# Mutating a nanobody against a cyanovirin-N domain-containing protein

The binder covered a mostly helical surface of a cyanovirin-N domain-containing protein from Emmonsia crescens. One helix presented arginines and a tyrosine, while another offered a mix of hydrophobic and polar side chains and led into a loop. The binder was a 121-residue nanobody (VHH).

Target sequence: MKIFLPFALALISLGPKTVAAECYAQEGSEHCADRRSVYDSVNDYCIANFNSHANGGYKVYTYRTGKVIISHIGTWNSASECMTAGYSVLSDCYGLKDGGGWVGNGKSFNIQYCDLK

Starting nanobody: QVQLVESGGGSVQAGGSLRLSCAASGYTDNIIEIAWFRQAPGKGDERVAVIFTGNGITNYADSVKGRFTISQDNAKNTVYLQMNSLKPEDTALYYCASIGFDSYGADYDNWGQGTQVTVSS

In silico complex, binder last:
């Protein structure tokens, strides 16, 4: 089943302007890409896409342990700034929820690393 | 197995500075991140700063942004927390924690015992 969590989940988290990560609402952790693969995907995504608009697209990274799906809105000044957004989601959400999003300064980063139930 | 030992705590007047150290030993090649936590009396734990040791990326809690800096010296397997412009509300037990690439859970794998920071008015 293909389930894309649109950046609209980031809109649900739009209280006062924040740069914090937020995890998906669903509990999960089934068929999850391993932690190393997930961090590698964030690195690869940000190196390739930090300064380009997503044009509504997303990237899928396929590993033996699972898939990683990444999308974003806006642009960052560097790959490192993009990775900071992605890493903050992983620090808060990996092992607890199937993915999460980061919203701040007119930008968003969304990542899913487990199959949605 | 990773072991974490904190040092550098002490007493300082408001507006002062301290530098904490978190020395890591053991299976350190597996570490993804080291975080500094603090616990004030009667309060829960707060994660104040994180460093991702592979590439040096950092994150900070809003309460400490602009005042605290986390950094690393990979040759010494040590992470530092430079705390500037200290306030009485920064008084807490400060401790570090790590999580590794082979962890499956959300919780940090290893925890230090902590070092006390006291900031007086």
């Amino acid at each position: 089943m293909k389930i894309f969590l649109p950046f609209a989940l980031a809109l649900i988290s739009l209280g006062p302007k924040t740069v914090a990560a937020e995890c998906y609402a669903q509990e999960g952790s089934e068929h999850c890409a391993d932690r190393r693969s997930v961090y590698d995907s964030v690195n690869d995504y940000c190196i390739a896409n930090f300064n380009s608009h997503a044009n509504g697209g997303y990237k899928v990274y396929t590993y033996r342990t699972g898939k990683v799906i990444i999308s974003h809105i806006g642009t960052w000044n560097s790959a490192s700034e993009c990775m900071t957004a992605g890493y903050s989601v992983l620090s808060d959400c990996y092992g607890l929820k199937d993915g999460g999003g980061w919203v701040g300064n007119g930008k968003s980063f969304n990542i899913q690393y487990c199959d949605l139930k | 197995q990773v072991q974490l030992v904190e040092s550098g705590g002490g007493s300082v007047q408001a507006g002062g500075s301290l530098r904490l150290s978190c020395a890591a030993s053991g299976y350190t090649d597996n570490i993804i991140e080291i975080a500094w936590f603090r616990q004030a009396p009667g309060k829960g734990d707060e994660r104040v700063a994180v460093i991702f040791t592979g590439n040096g990326i950092t994150n900070y809690a809003d309460s400490v942004k602009g005042r605290f800096t986390i950094s690393q010296d990979n040759a010494k397997n040590t992470v530092y927390l430079q705390m500037n412009s200290l306030k009485p509300e920064d008084t807490a037990l400060y401790y570090c924690a790590s999580i590794g690439f082979d962890s499956y859970g959300a919780d940090y794998d290893n925890w230090g015992q902590g070092t006390q920071v006291t900031v007086s008015s």

All structures and binding changes were computed by a prediction model, and none was measured. Numbering runs sequentially along each chain rather than following an antibody scheme. Each variant was made from, and compared with, the best design up to that point, called the working design. All mutations were in the binder.

## 1. I32→T/F52→Y/I99→M/G105→F

I32 in CDR1 lay against target R35 and Y39, and F52 in CDR2 against target Y39 and Y87. In CDR3, I99 rested on target R35, to which G105 made a backbone hydrogen bond. With all four mutated, predicted binding fell below that of the starting design, which was retained. The model could not place the variant reliably, and no single mutation could be blamed.

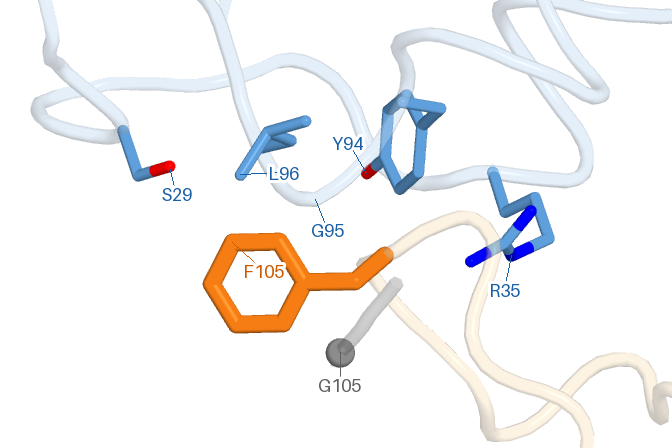
G105→F, overlaid on the earlier pose near target R35, Y94, G95 and L96, with the old side chain gray, the new one orange and target residues blue. Throughout, dashed lines are the polar contacts of just the one model drawn; only those that persist from model to model count as bonds in the text.

## 2. F52→L/I57→E/G100→Q/F101→W

F52 sat against the target tyrosines, and I57 in CDR2 covered target M83, T84 and Y87. In CDR3, G100 grazed target R35 and F101 leaned on target R36. Carrying these mutations, the binder was impaired in predicted binding, and they were dropped. Its pose was uncertain. Losing an aromatic ring and putting a charge on a largely nonpolar patch were both plausible costs.

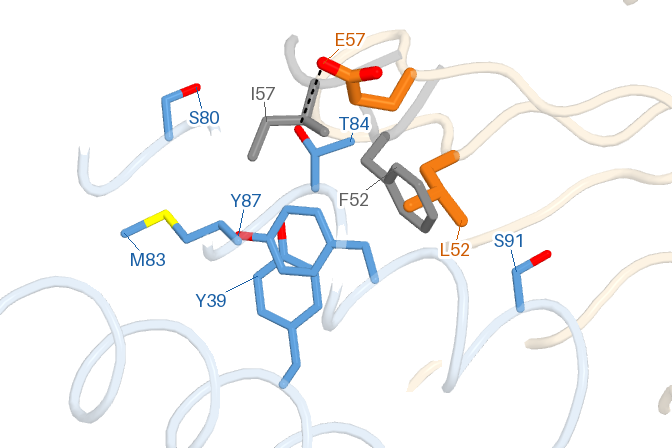
I57→E and F52→L with target Y39, M83, T84 and Y87.

## 3. F52→Y/F101→N

F52 contacted target Y39 and Y87, and F101 contacted target R36. The pair of mutations was expected to weaken the complex and was not kept. No dependable pose emerged. Both added polarity where a nonpolar ring had met the target, which may have been unfavorable at either site.

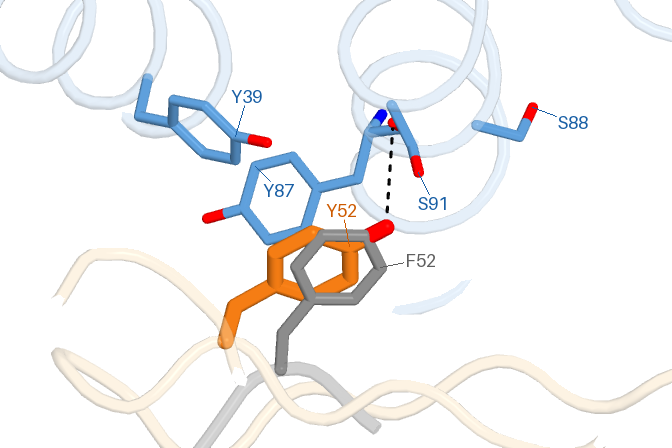
F52→Y with target Y39, Y87, S88 and S91.

## 4. N59→Q/G105→V

N59 in CDR2 only brushed target T84 and S88, while G105 bonded to target R35 through its backbone. The variant was modelled as affinity-reducing and was set aside. Its position on the target was unresolved. A branched valine may have fitted poorly in place of glycine, but the longer amide at 59 could also have contributed.

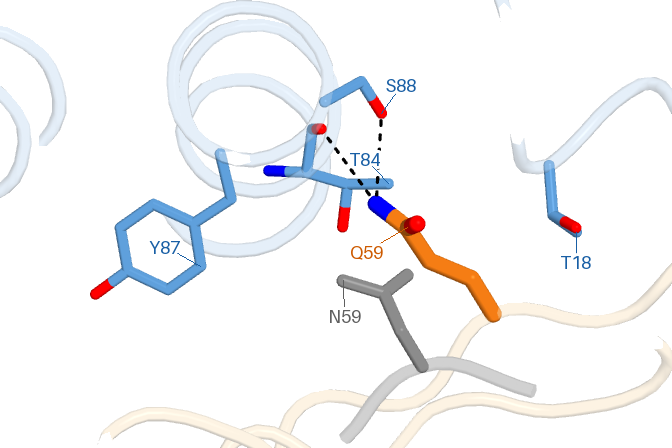
N59→Q with target T84, Y87 and S88.

## 5. G54→E

G54 in CDR2 had no consistent contact with the target. In silico, the mutation raised affinity, and this variant became the working design. E54 formed a salt bridge with target R36. The gain probably came from adding a complementary charge at a previously unused position within reach of the arginine.

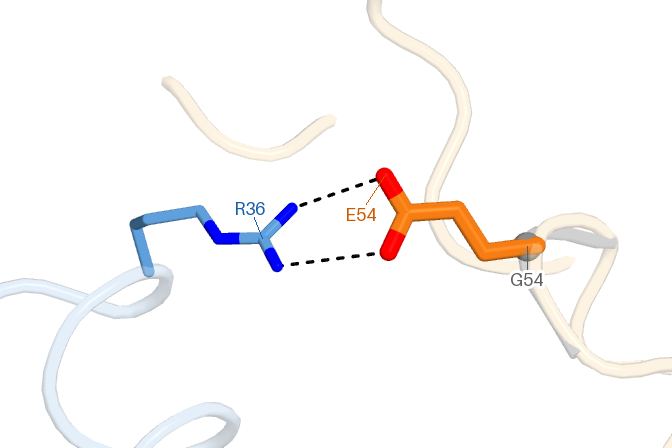
G54→E with target R36.

## 6. S103→G

S103 in CDR3 made a backbone hydrogen bond to target R35. Predicted binding went down with glycine, so serine stayed. G103 lost the bond and only skimmed the arginine. Although the bond used the main chain, the side chain may have helped hold the loop in a suitable shape.

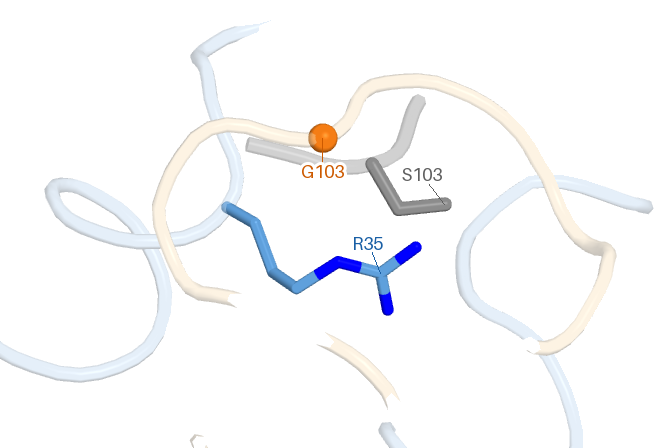
S103→G with target R35.

## 7. F52→I/I57→S/S103→W/A106→Q

F52 and I57 shared target Y87, S103 bonded to target R35, and A106 in CDR3 nestled against target loop residues G95 and L96. With these mutations, the binder was severely impaired in predicted binding, and the working design stood. No reliable pose was found. The set trimmed hydrophobic groups from CDR2 while adding bulk to CDR3, and either could have disturbed the fit.

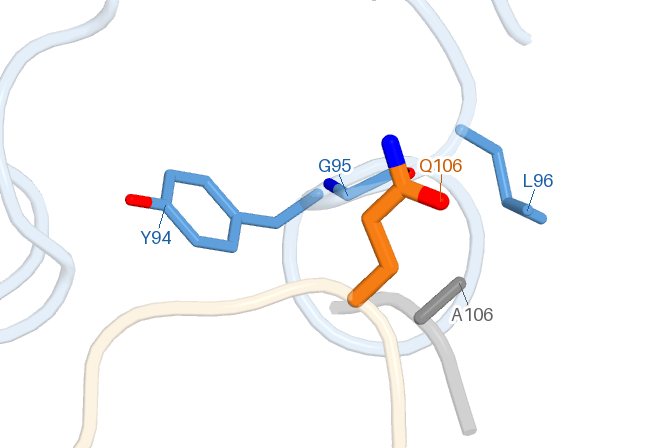
A106→Q with target Y94, G95 and L96.

## 8. F101→Y/G105→F

F101 rested on target R36, and the G105 backbone engaged target R35. Mutating both was expected to weaken the complex greatly, and the variant was discarded. It could not be positioned with confidence. A ring at 105 may have crowded the nearby target loop, although the hydroxyl added at 101 was not tested separately.

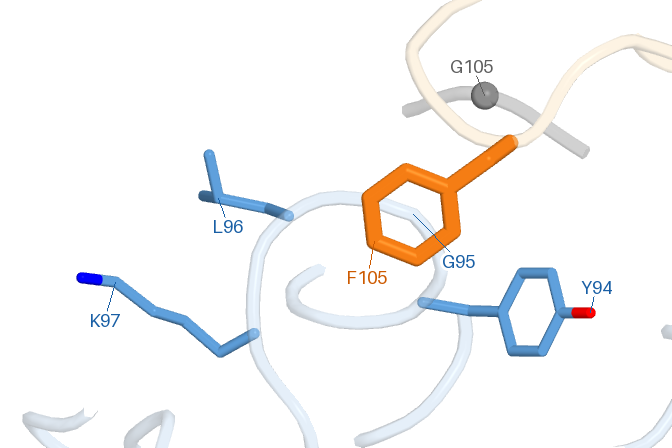
G105→F, overlaid on the earlier pose, with target Y94, G95, L96 and K97.

## 9. F52→D/G100→F

F52 lay against target Y39 and Y87, whereas G100 made only marginal contact with target R35. The variant was predicted to be strongly affinity-reducing and was not adopted. The model settled on no clear pose. Aspartate would be a poor substitute for a ring beside two tyrosines, and phenylalanine at 100 may have lacked room.

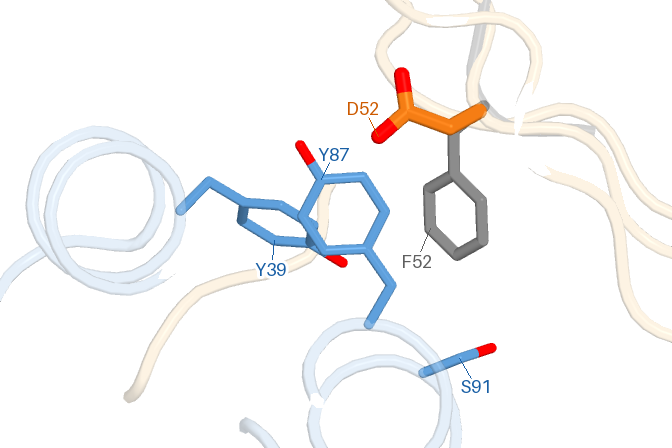
F52→D, overlaid on the earlier pose, with target Y39, Y87 and S91.

## 10. F52→R/S103→N

F52 supplied aromatic contact with the target tyrosines, and S103 a backbone bond to target R35. In silico, the two mutations lowered affinity sharply, leaving the working design as it was. The pose was again uncertain. An arginine at 52 would have brought a flexible, positive side chain to a surface already bearing arginines, a possible source of the loss.

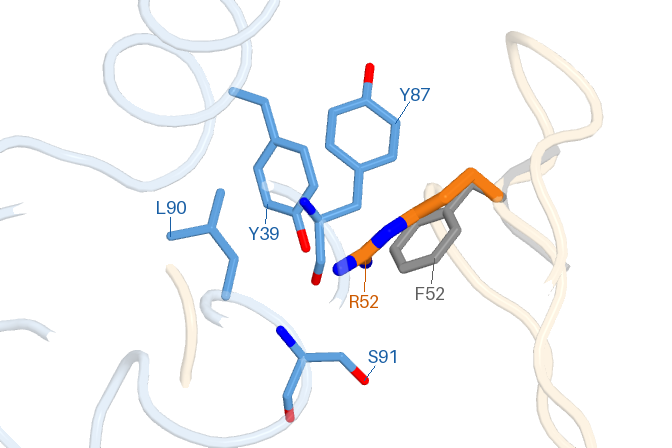
F52→R, overlaid on the earlier pose, with target Y39, Y87, L90 and S91.

## 11. F101→W/S103→N

F101 contacted target R36, and S103 bonded to target R35. Predicted binding rose substantially, and both mutations joined E54 in the working design. W101 spread across target R35, R36 and Y39, while N103 preserved the backbone bond. The larger indole plausibly suited the flat guanidinium groups and the tyrosine ring, though the credit belonged to the pair. Each mutation had appeared in a losing set, suggesting that their companions had caused those losses, notably F52→R in variant 10.

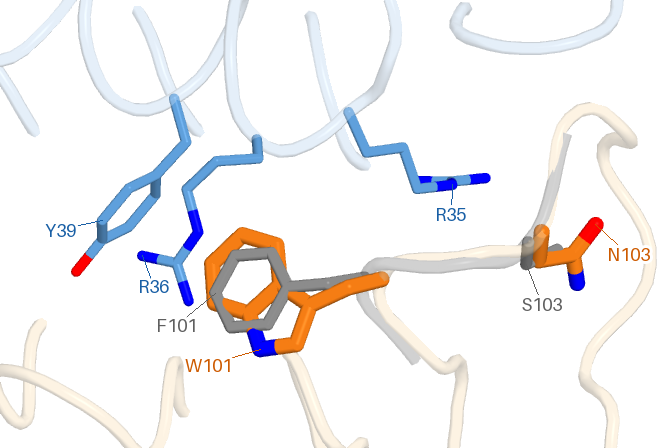
F101→W and S103→N with target R35, R36 and Y39.

## 12. E54→D/G100→S

In this design, E54 paired with target R36 and also lay against and hydrogen-bonded to target Y39. G100 grazed target R35. Carrying both mutations, the binder had poorer predicted binding, so neither was kept. D54 retained the salt bridge but lost the tyrosine contacts, and S100 remained marginal. The extra reach of glutamate therefore appeared to matter as well as its charge.

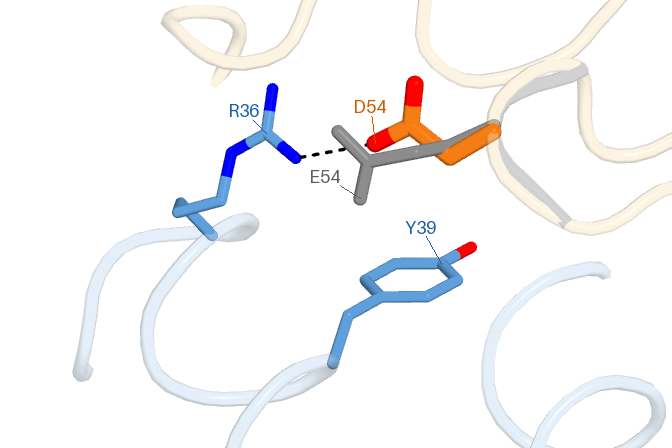
E54→D with target R36 and Y39.

## 13. G105→W

G105 hydrogen-bonded to target R35 through the main chain. Tryptophan here was expected to weaken the complex markedly, and glycine was retained. The bond survived, but I99 came away from target R35, and CDR3 residue Y104 lost its contact with target D34. This single mutation suggested that bulk at 105 displaced neighboring parts of CDR3, consistent with the earlier phenylalanine and valine variants.

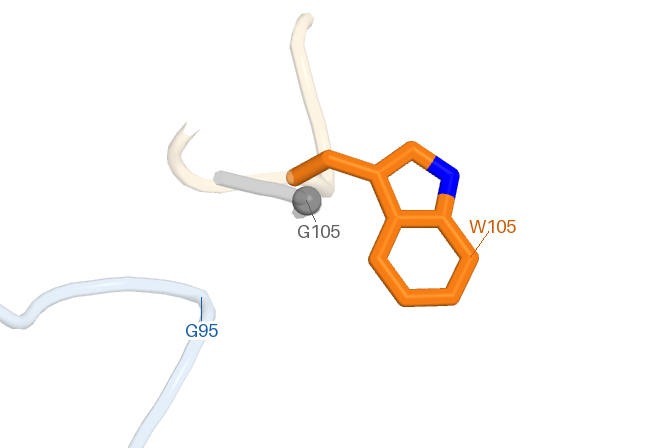
G105→W with target G95.

## 14. E54→G/W101→F

E54 engaged target R36 and Y39, and W101 covered both along with target R35. The variant, which restored the starting residues at both sites, was modelled as affinity-reducing and was dropped. G54 had no salt bridge and only brushed target Y39. F101 still met target R36 and Y39 but no longer R35. Both the missing charge and the smaller ring may have contributed.

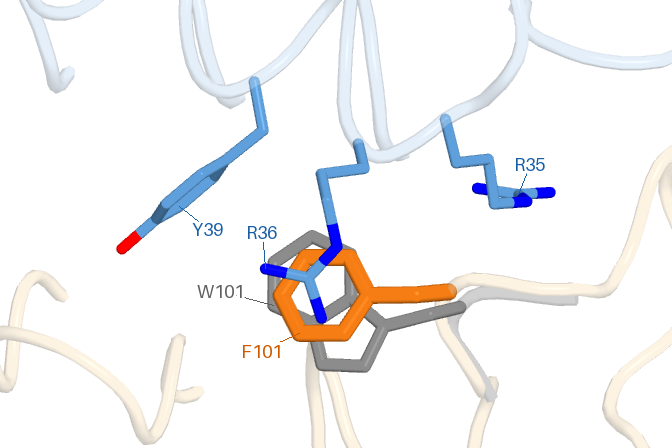
W101→F with target R35, R36 and Y39.

## 15. E54→Y/I57→N/I99→L/G105→R

E54 bridged to target R36, I57 covered target S80, M83, T84 and Y87, and both I99 and G105 contacted target R35. In silico, the four mutations lowered affinity greatly, and none was carried forward. No trustworthy pose was obtained. Possible causes included the removed acid, the polar residue at 57 and a long, positive side chain near target R35.

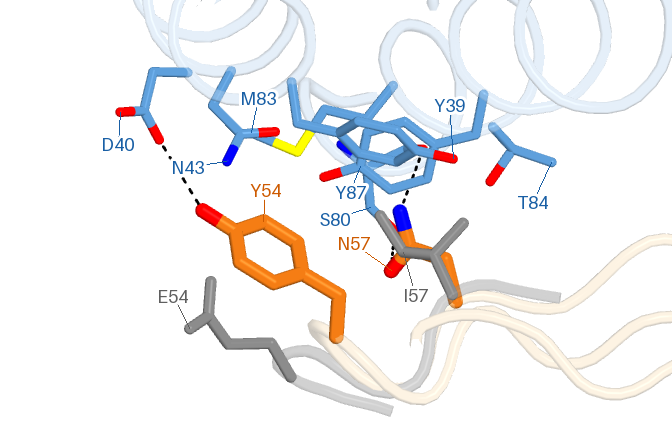
I57→N and E54→Y with target Y39, M83, T84 and Y87.

## 16. N103→Y/G105→T

N103 and G105 each made a backbone hydrogen bond to target R35. Predicted binding fell steeply with the two mutations, and the working design was unchanged. T105 kept its bond, but Y103 lost its own and made only slight contact with the arginine. Together with variant 6, this suggested that a small polar side chain at 103 supported the bond better than glycine or a large ring.

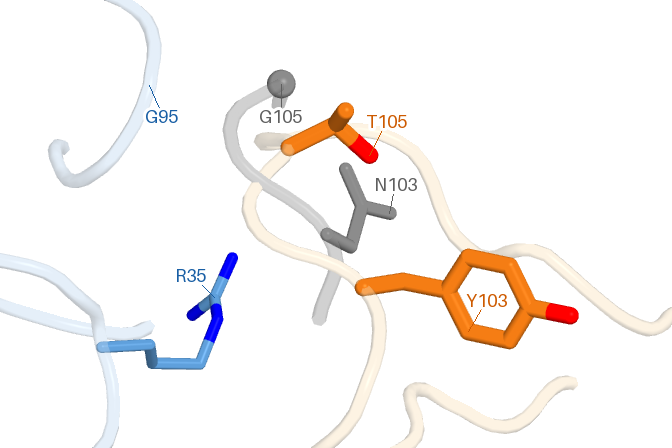
N103→Y and G105→T with target R35 and G95.

## 17. E54→P/I57→R/Y104→G/G105→R

E54 contacted target R36 and Y39, I57 the patch around target M83, Y104 target D34, and G105 target R35. With all four replaced, the binder was heavily impaired in predicted binding, and the set was rejected. The model could not place it reliably. Removing an acid and adding two arginines probably suited this surface poorly, and proline and glycine could also have reshaped the loops.

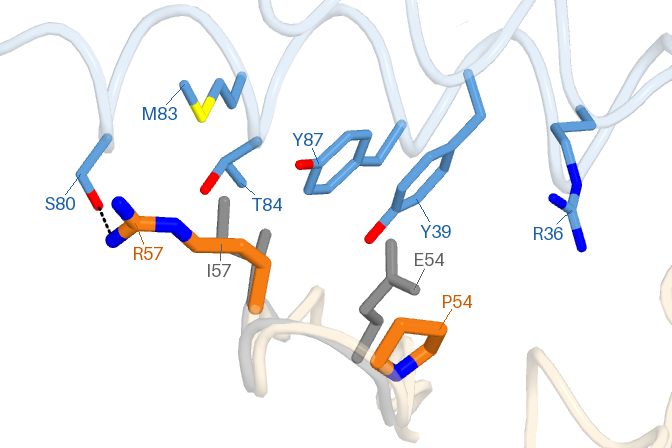
I57→R and E54→P with target R36, Y39, M83 and Y87.

## 18. N30→D/I32→A/T53→P/Y104→S

N30 in CDR1 and T53 in CDR2 had no lasting target contact. I32 by now only grazed target R35 and L90, while Y104 rested on target D34. The mutations were expected to strengthen the complex considerably, and all four entered the working design.

D30 and P53 made no steady contact, A32 brushed target R35, and S104 lightly touched target Y94 and G95. The clearest change was at unmutated E33 in CDR1, which gained a salt bridge with target R35 and closer contact with target S91. Smaller side chains at 32 and 104 may have let the binder settle differently, but the contributions could not be separated.

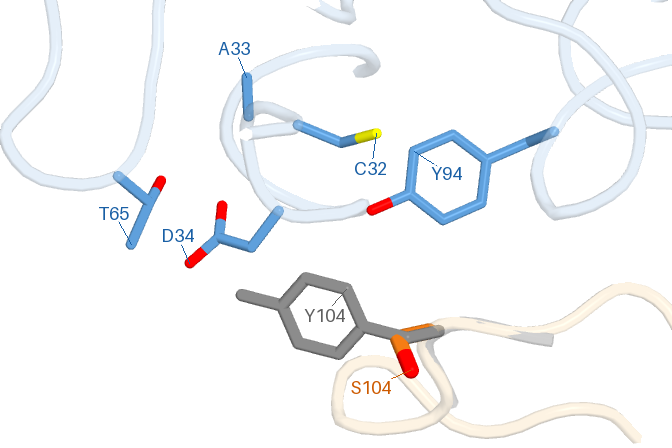
Y104→S with target A33, D34 and Y94.

## 19. E54→G/N103→S/S104→P/G105→S

E54 paired with target R36 and lay against target Y39. N103 and G105 bonded to target R35, and S104 skimmed target Y94 and G95. The variant was predicted to be affinity-reducing and was not kept.

S103 and S105 preserved the backbone bonds, and P104 grazed target G95, but G54 lost steady contact. E33 gave up its salt bridge with target R35 and its close fit against target S91, gaining a hydrogen bond to target Y39. Framework residue R47 shifted its hydrogen bond away from the backbone of target S91 while still bonding to that residue. The loss of acid pairing at both target arginines was a likely cause.

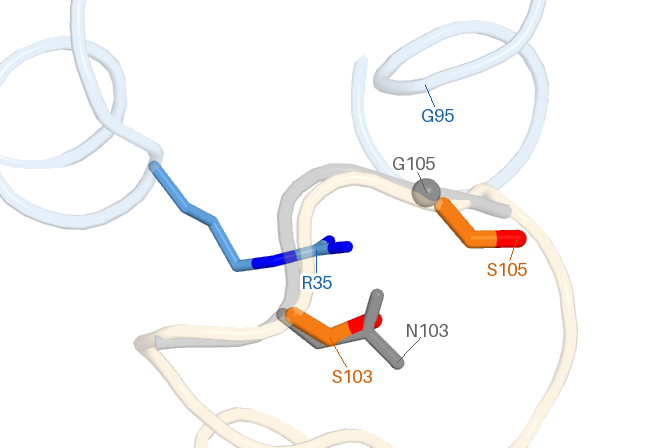
G105→S and N103→S with target R35 and G95.

## The final design and what the target favors

Variant 18 was the best design overall, with a confidently modelled interface and far better predicted binding than the start. It carried N30→D/I32→A/T53→P/G54→E/F101→W/S103→N/Y104→S.

Final nanobody: QVQLVESGGGSVQAGGSLRLSCAASGYTDDIAEIAWFRQAPGKGDERVAVIFPENGITNYADSVKGRFTISQDNAKNTVYLQMNSLKPEDTALYYCASIGWDNSGADYDNWGQGTQVTVSS

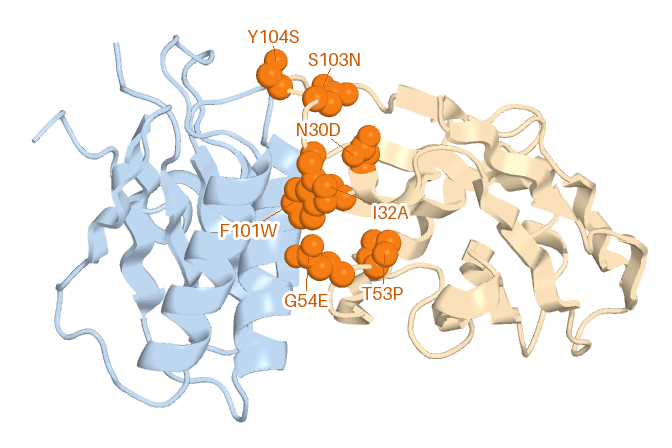
The whole final complex, with the target pale blue, the binder pale orange and side chains that differ from the start as orange spheres.

The predictions favored a binder that surrounded target R35 and R36. Glutamates at binder positions 33 and 54 supplied the counter-charges, tryptophan at 101 covered both arginines and target Y39, and I99 lay against target R35. The backbone bonds to that arginine were best served by a small polar residue at 103 and glycine at 105, with A106 resting on the target loop.

On the neighboring surface, the predictions favored F52 against target Y39 and Y87, and I57 over target S80, M83, T84 and Y87. Every variant that replaced either lost a reliable pose, although neither was mutated alone. Polar contacts completed the interface: binder N55 bonded to both target tyrosines, N59 met target S88, E33 and R47 bonded to target S91, and R47 paired with target D92.

The predictions argued against bulk at binder position 105, glycine or a large ring at 103, and removing or shortening the glutamate at 54. More tentatively, they disfavored polar or charged replacements at 52 and 57 and added positive charge facing the target arginines.